# Side-chain swaps in an antibody against Rouxiella fumarate hydratase

The surface this antibody Fv covers on Rouxiella fumarate hydratase is mostly helical, with adjoining loops. It offers a hydrophobic patch, a stretch rich in charged and polar residues, and accessible backbone groups.

Target sequence, possibly a single domain: MKKSNSNSNSNSNSNSNSKREVLHSDACRLIGESALSFAMQGIEADKKSIANFFGKELSEDLCIDSYRKELLIYTIGLLQEPDEKS

Starting antibody: VH: EVKLEESGGGLVQPGGSMKLSCVASGFSFDNVYINWVRQSPEKGLEWVAEINTKEDDGVTYYAESVKGRFTISSDKSKRSVYLQMNNLRAEDTGIYFCSLIPKGHDYWGQGTLVTVSS VL: QAVVTQESALTTSPGETVTLTCRSSTGAITSTTYANWVQEKPDHLFTGLIGGTSYRFPGVPARFSGSLIGDKAALTITGAQTDDEAIYFCALRGLIHTVFGGGTKLTVL

This is the structural model for those sequences.
Amino acid sequence: MKKSNSNSNSNSNSNSNSKREVLHSDACRLIGESALSFAMQGIEADKKSIANFFGKELSEDLCIDSYRKELLIYTIGLLQEPDEKS
Amino acid sequence: EVKLEESGGGLVQPGGSMKLSCVASGFSFDNVYINWVRQSPEKGLEWVAEINTKEDDGVTYYAESVKGRFTISSDKSKRSVYLQMNNLRAEDTGIYFCSLIPKGHDYWGQGTLVTVSS
Amino acid sequence: QAVVTQESALTTSPGETVTLTCRSSTGAITSTTYANWVQEKPDHLFTGLIGGTSYRFPGVPARFSGSLIGDKAALTITGAQTDDEAIYFCALRGLIHTVFGGGTKLTVL
């Protein structure tokens, strides 16, 4: 939960950077865990298959908490970036 | 109300082909993950195939026991998912259900019986 | 390929609390693994009870709950009723493939 109460001007930029660093770190961990799971099952892991796996969780939406929804959306975004030049 | 209705089952000889249909209503068909699941006395419940409907040629997955013989497909305009079954074997005998979980609701059809026998 | 193991049969009485378990051969079931529970009643009537390990689907009685107990997923029926007599399947959906357990036949006497 982001807290920006009595000193919001000094905390907001720092909190945003820290949350994005945590979000990115968690996304990398999530991708790594999934790729390992695919490998242990003998299933080829690529960007599309891993993104599809996370998309299923979002589509089924079993009362996923707001942070996990944000994480899944962010993670899928990383996997579906097809063009590094733009 | 969500409704799933399977059809197309029947009696078929080994080596034959059959196409099952699942018609869905009562929910958004834009981006869902629809599964075929079969039940037999010998194997209980067995997942068969899955398709994501987001794209016309959506991502598909198959159980190893049916890979290469079965093809799952969808038609958004008809709100339908199909299971084309080729080179059928006796072990494919069972009741075939379509099933999915759109936005926190679990739906199962009533099933269609497939019997593969001489 | 994952193997999902469940008790083959359990017996309980009306009003009692009973817990069914589900184990995966591939490791501990966690909150990121989609362990679902499905009830089968006569004439192949399937009803989803629990998804995502602990999410109770709409319309499912509150006496049904899902949880993790150690390495396993669990379905708990608090105050079992005679019409809870059914076969209960665990479905492990946190894998690329959905894998069903063999089902637990629950008898309520």

Residues are numbered sequentially along each chain, with no antibody numbering scheme. All structures and outcomes here come from computation, and nothing has been tested at the bench.

At the start, light-chain L95 and I96 cover target F38, Q41 and I43, while light-chain Y55 meets target L62 and C63. Heavy-chain E50 pairs with target K56, and light-chain R93 with target E60. Each trial is compared with the parent sequence, the best design up to that point.

## Trial 1: heavy-chain I101K and light-chain Y34S/Y55N

These swaps are expected to reduce affinity. Light-chain S34 hydrogen-bonds to target D61, replacing the tyrosine's bond and packing with target E57. Light-chain N55 keeps target L62 but loses C63. Heavy-chain K101 lies against target E60 as isoleucine did, without forming a salt bridge. Removing two aromatic rings may cost more than the new polar contacts return.

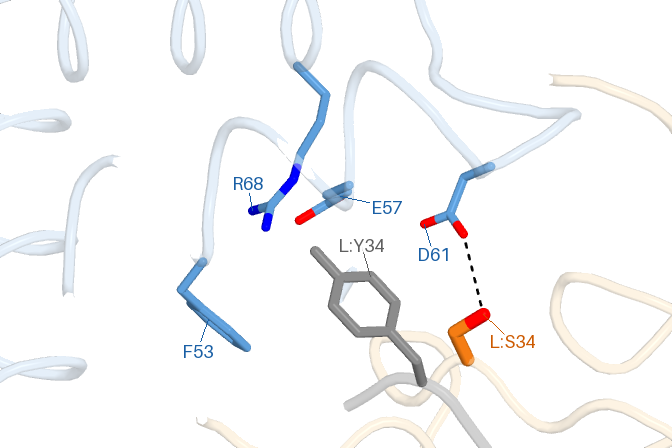
Light-chain Y34S near target F53, E57, D61 and R68, with the old side chain gray, the new one orange and target residues blue. Throughout, dashed lines are the polar contacts of just the one model drawn; the discussion ignores those that don't recur across predictions.

## Trial 2: heavy-chain Y33F and light-chain T33Q/H97D

The modelled interaction gets stronger. Heavy-chain F33 still rests against target N52, G55, K56 and S59, although removing the hydroxyl ends its hydrogen bonding to the target backbone. Heavy-chain N52 gains a hydrogen bond to target N52. Neither light-chain position touches the target consistently, before or after, and no swap can be credited alone. All three enter the parent sequence.

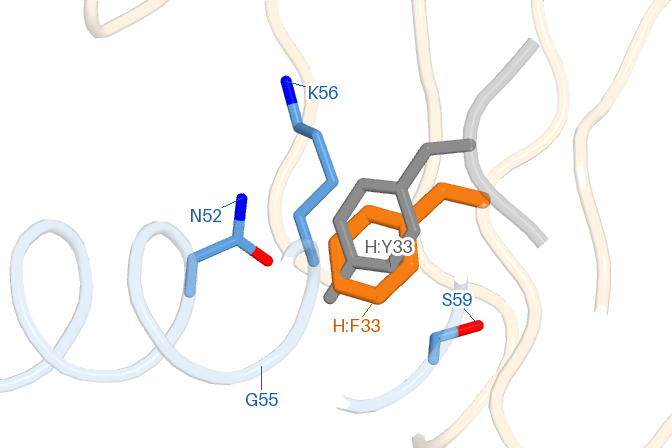
Heavy-chain Y33F beside target N52, G55, K56 and S59.

## Trial 3: heavy-chain F33Y/I101K/K103T

This combination is predicted to be very damaging. Heavy-chain T103 only grazes target S59, E60 and D61, losing the backbone hydrogen bond that K103 made to S59. Heavy-chain Y33 no longer reaches target N52, and the bond between the two N52 residues disappears. Heavy-chain K101 stays against target E60.

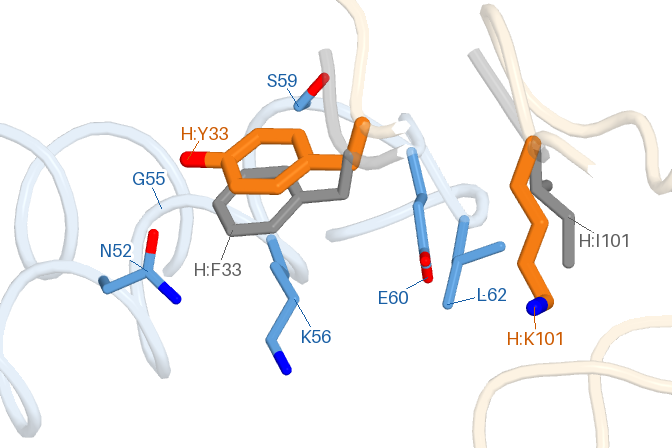
Heavy-chain F33Y/I101K with target N52, G55, K56, S59, E60 and L62.

## Trial 4: heavy-chain E50Y/P102N and light-chain G52Y

The swaps are predicted to be tolerated, with essentially no change. Heavy-chain Y50 trades the salt bridge with target K56 for packing against it and a hydrogen bond to target N52. Heavy-chain N102 bonds to target S59. Light-chain Y52, where glycine hardly reached target L62, contacts E57 and L62 and bonds to E60. These gains may simply offset the lost charge pair. The parent sequence is kept.

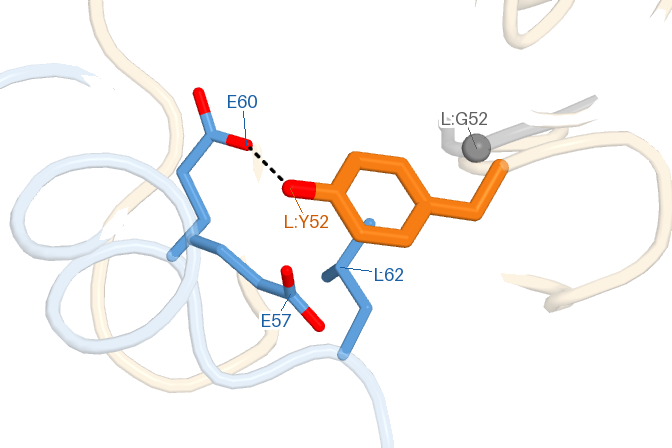
Light-chain G52Y among target E57, E60 and L62.

## Trial 5: heavy-chain I101P and light-chain L95I

Expected affinity drops sharply. Light-chain I95 retains the leucine's contacts with target S37, F38, Q41, I43 and F53 and adds a backbone hydrogen bond to K56. Heavy-chain P101 still meets target E60, though heavy-chain N31 loses its bond to target S59. The contacts explain little of so large a loss; proline may constrain CDR-H3 unfavorably.

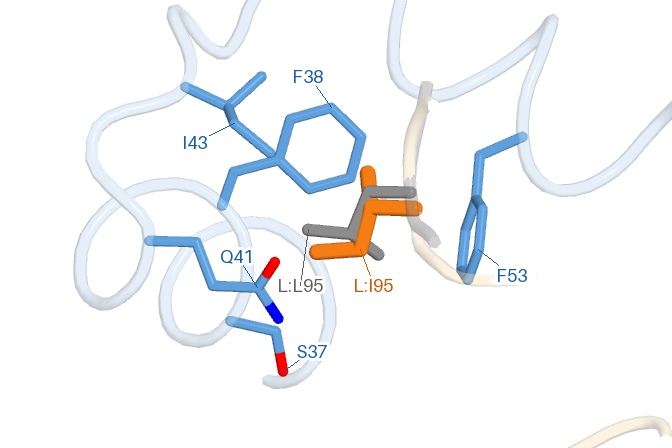
Light-chain L95I against target S37, F38, Q41, I43 and F53.

## Trial 6: heavy-chain F33Y/I101K

The modelled interaction gets much weaker, so the loss in trial 3 does not require heavy-chain K103T. Heavy-chain Y33 bonds to the backbone of target K56 but gives up N52. Heavy-chain K101 remains against target E60, which loses both its salt bridge with light-chain R93 and its backbone bond with heavy-chain G104. Placing lysine beside a glutamate may disturb the partners that glutamate already has.

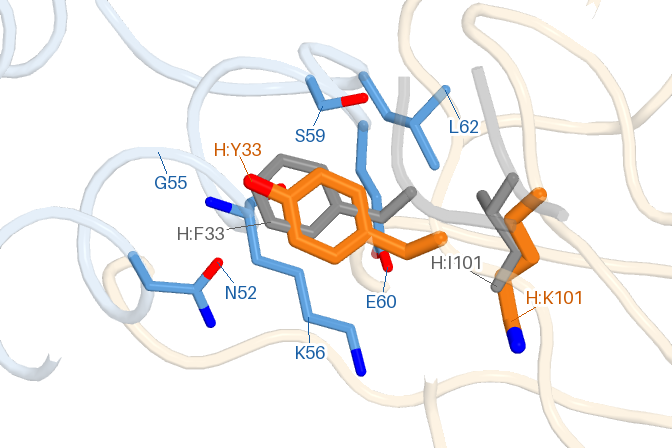
Heavy-chain F33Y/I101K alongside target N52, G55, K56, S59, E60 and L62.

## Trial 7: heavy-chain F33G and light-chain R93S

This pair is expected to reduce affinity severely. The complex cannot be modelled reliably, so the new contacts are unknown. Glycine removes the ring that covered target N52, G55, K56 and S59, and serine removes the charge that paired with target E60. Either loss could be responsible.

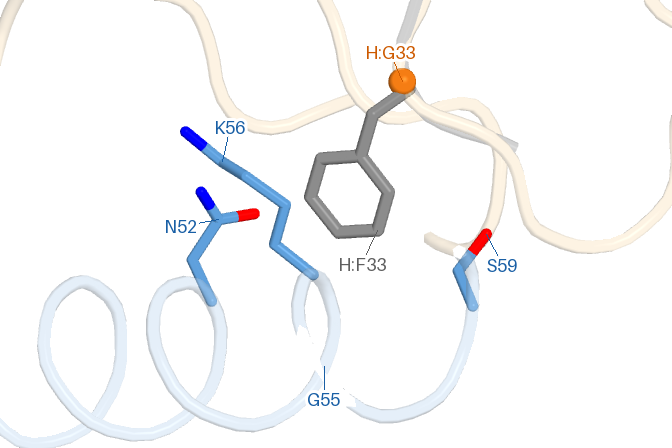
Heavy-chain F33G laid onto the parent sequence's pose, with target N52, G55, K56 and S59.

## Trial 8: heavy-chain E50A and light-chain I96F

The predicted damage is large, and the antibody sits differently on the target. Heavy-chain A50 has no lasting contact in place of the salt bridge to target K56. Light-chain F96 keeps target F38, leaves I43 and picks up S37, Q41 and F53. The lost charge pair, the bulkier ring or both may drive the shift.

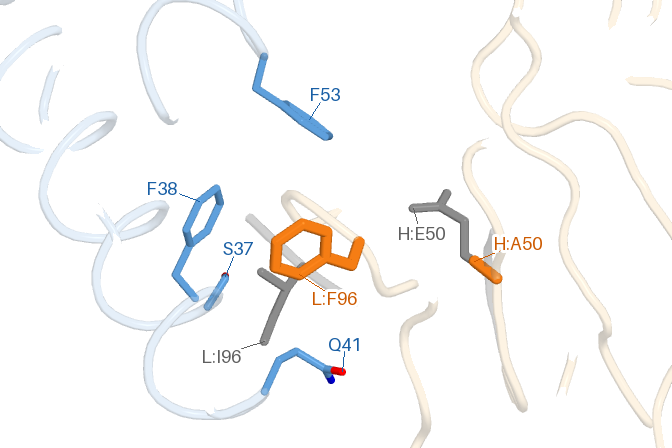
Light-chain I96F and heavy-chain E50A with target S37, F38, Q41 and F53, the old binder laid onto the new pose.

## Trial 9: heavy-chain F33N and light-chain Y55F/R93Y

These swaps are expected to reduce affinity greatly, and no dependable binding arrangement emerges. As in trial 7, the ring over target G55 and K56 goes together with the positive partner of target E60. Light-chain F55 retains a ring where tyrosine met target L62 and C63, but its own effect cannot be separated.

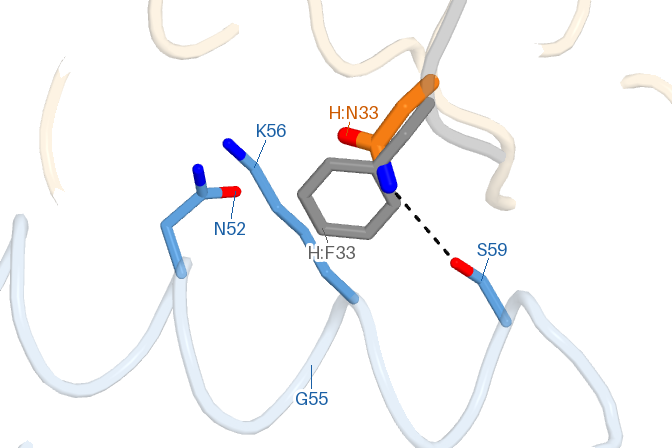
Heavy-chain F33N with target N52, G55, K56 and S59.

## Trial 10: heavy-chain E50A and light-chain I96L

The modelled interaction weakens drastically, leaving the antibody's placement uncertain. Leucine is a mild substitute for the isoleucine against target F38 and I43, so suspicion falls on heavy-chain E50A, shared with trial 8. Unlike the tyrosine in trial 4, alanine offers target K56 little in exchange for the salt bridge.

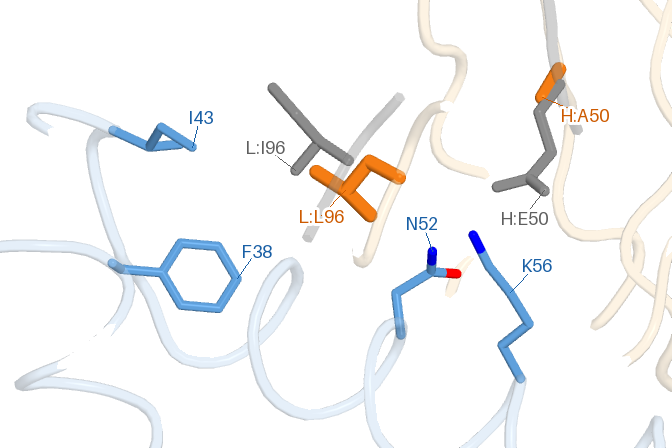
Light-chain I96L and heavy-chain E50A laid onto the parent sequence's pose, with target F38, I43, N52 and K56.

## Trial 11: light-chain G51D/G52D/R93Y

This set is predicted to be highly damaging. Both glycines only skimmed target L62. Now light-chain D51 puts a negative charge near target E60, while D52 and Y93 find no stable partner. Heavy-chain I101 also leaves target E60, and heavy-chain N31 and K103 lose their bonds to target S59. Replacing attraction to E60 with repulsion plausibly loosens the whole region.

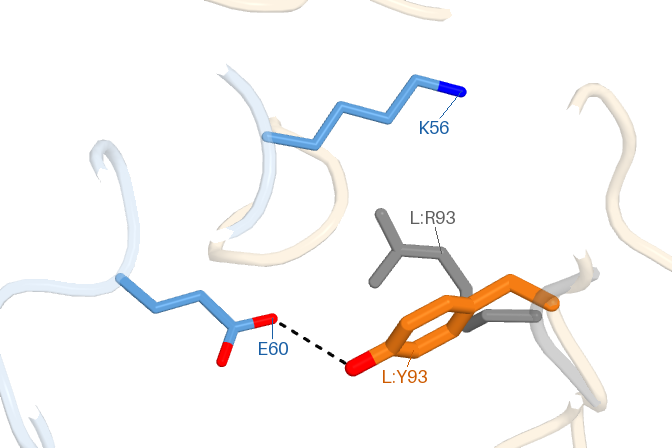
Light-chain R93Y shown with target K56 and E60.

## Trial 12: heavy-chain G104D and light-chain Y34M

A steep fall in affinity is predicted. Heavy-chain D104 loses glycine's backbone hydrogen bond to target E60, and heavy-chain I101 loses that residue too. Light-chain M34 brushes target E60 instead of E57. Glycine probably permits a close backbone approach that a larger, acidic residue hinders.

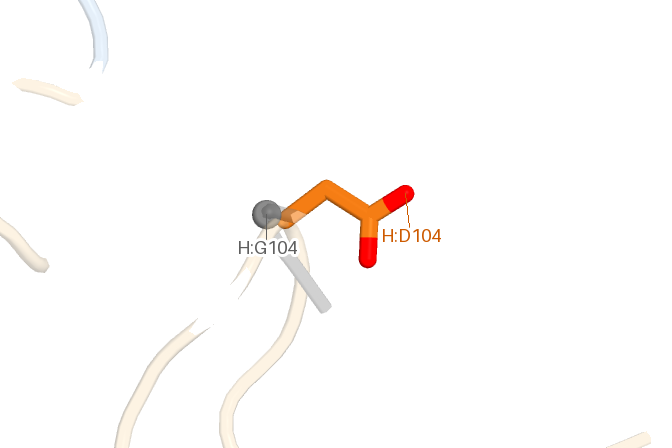
Heavy-chain G104D with the old binder laid onto the new pose and no target residue near enough to draw.

## Trial 13: light-chain Y55L/R93P

The modelled interaction is far weaker. Light-chain L55 holds target L62 but not C63, just as asparagine did in trial 1. Light-chain P93 makes no persistent contact, leaving target E60 without that salt bridge. Both lost packing and lost charge may contribute.

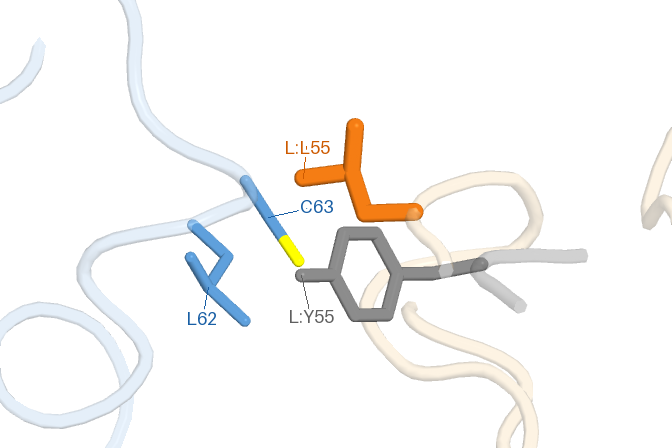
Light-chain Y55L next to target L62 and C63.

## Trial 14: heavy-chain F33Y and light-chain L95F

These swaps are expected to reduce affinity. Heavy-chain Y33 hydrogen-bonds to target N52, while heavy-chain N52 loses its own bond there, suggesting an exchange of partners. Light-chain F95 keeps target S37, F38 and F53 and reaches S34, but abandons Q41 and I43. The ring may fit this patch less well than leucine.

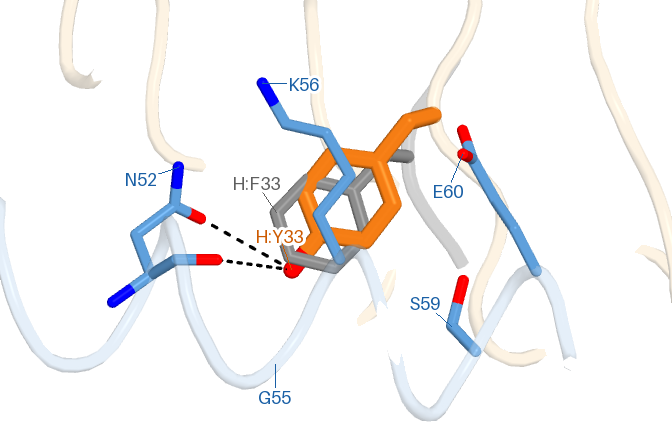
Heavy-chain F33Y near target N52, G55, K56, S59 and E60.

## Trial 15: heavy-chain V32A/P102V

The pair is expected to enhance affinity. Before and after, heavy-chain position 32 only grazes target S59, and position 102 only grazes S59 and E60. The new contact is a backbone hydrogen bond from heavy-chain G104 to target D61. Replacing proline may let CDR-H3 settle closer, though neither swap is tested alone. Both join the parent sequence.

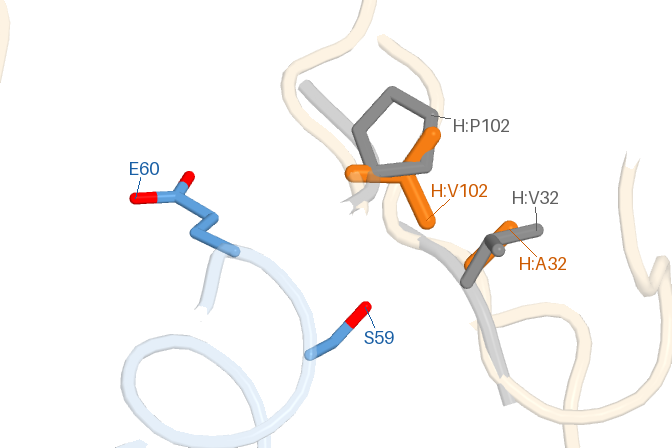
Heavy-chain V32A/P102V by target S59 and E60.

## Trial 16: heavy-chain E50K/I101H

The predicted interaction gets much weaker, and the antibody adopts another orientation. Heavy-chain K50 and H101 lack the sustained contacts their predecessors made with target K56 and E60, respectively. Reversing the charge opposite K56 would turn attraction into repulsion, a likely contributor.

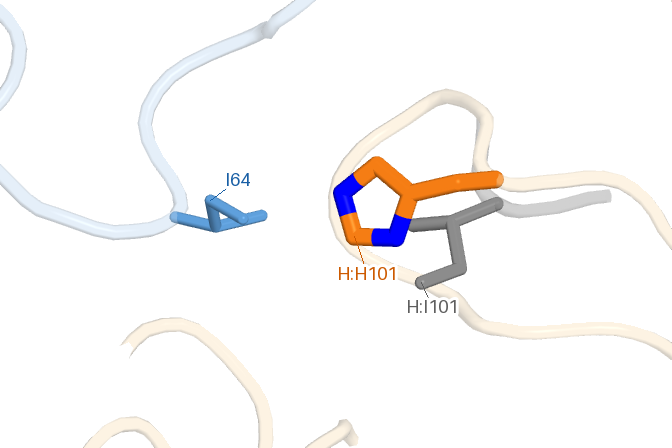
Heavy-chain I101H with target I64, the old binder laid onto the new pose.

## Trial 17: heavy-chain N52K/I101F and light-chain G52H

This trio is predicted to be strongly damaging. Heavy-chain K52 still bonds to target N52, and heavy-chain F101 adds target L62 to E60. Light-chain H52 contacts target E57 and L62 and bonds to E60. However, heavy-chain G104 loses target D61, and light-chain L95 loses target S37 and Q41. Two added rings around L62 may displace better-fitting contacts.

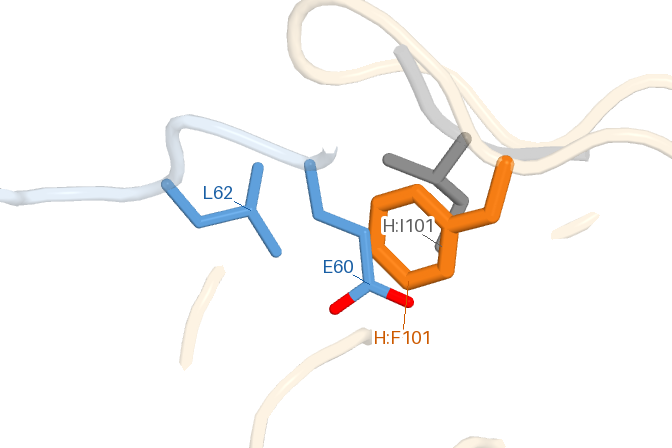
Heavy-chain I101F against target E60 and L62.

## Trial 18: light-chain R93K/I96M

Both swaps together are predicted to be tolerated. Light-chain K93 preserves the salt bridge to target E60 without arginine's closeness to the like-charged target K56. Light-chain M96 leaves target F38 and only skims I43 and E44. Light-chain L95 sheds target S37, Q41 and I43, while light-chain T30 bonds to S37 and Q41. Gains and losses appear to balance, and the parent sequence stays.

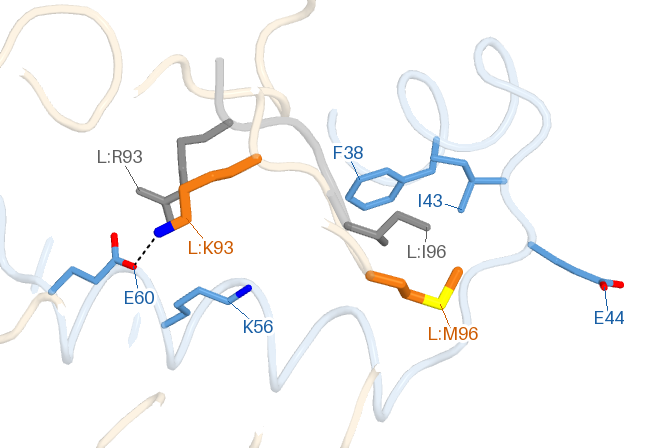
Light-chain R93K/I96M with target F38, I43, E44, K56 and E60.

## What this target asks of a binder

The best design comes from trial 15 and carries heavy-chain V32A/Y33F/P102V and light-chain T33Q/H97D. Its interface is modelled with confidence, and its predicted interaction is much stronger than that of the starting antibody.

Final antibody: VH: EVKLEESGGGLVQPGGSMKLSCVASGFSFDNAFINWVRQSPEKGLEWVAEINTKEDDGVTYYAESVKGRFTISSDKSKRSVYLQMNNLRAEDTGIYFCSLIVKGHDYWGQGTLVTVSS VL: QAVVTQESALTTSPGETVTLTCRSSTGAITSTQYANWVQEKPDHLFTGLIGGTSYRFPGVPARFSGSLIGDKAALTITGAQTDDEAIYFCALRGLIDTVFGGGTKLTVL

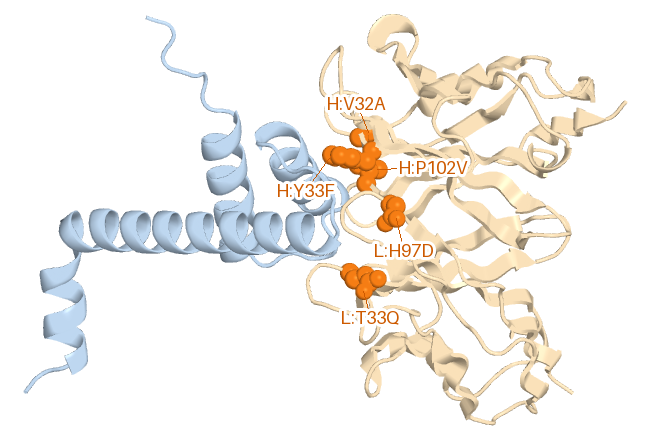
The final complex, with the target pale blue, the antibody pale orange and side chains that differ from the start as orange spheres.

Around target K56, the predictions favor phenylalanine at heavy-chain 33 and glutamate at heavy-chain 50, with heavy-chain N52 bonding to target N52 nearby. Tyrosine at heavy-chain 50 is tolerated in a variant that adds contacts elsewhere.

At target E60, they favor a positive partner at light-chain 93, either arginine or lysine, and isoleucine at heavy-chain 101. Heavy-chain K103 and G104 bond backbone to backbone with target S59 through D61, an arrangement that valine at heavy-chain 102 may assist.

On the hydrophobic surfaces, they favor light-chain L95 and I96 over the patch around target F38 and I43, and light-chain Y55 across target L62 and C63.

Because swaps come in groups, the warnings rest on recurring patterns. The predictions disfavor designs that remove the ring at heavy-chain 33, put alanine or lysine at heavy-chain 50, replace heavy-chain I101, neutralize light-chain 93 or bring acidic side chains toward target E60. Extra contacts alone do not ensure a predicted gain, and the favored designs keep the existing charge pairs and packing largely intact.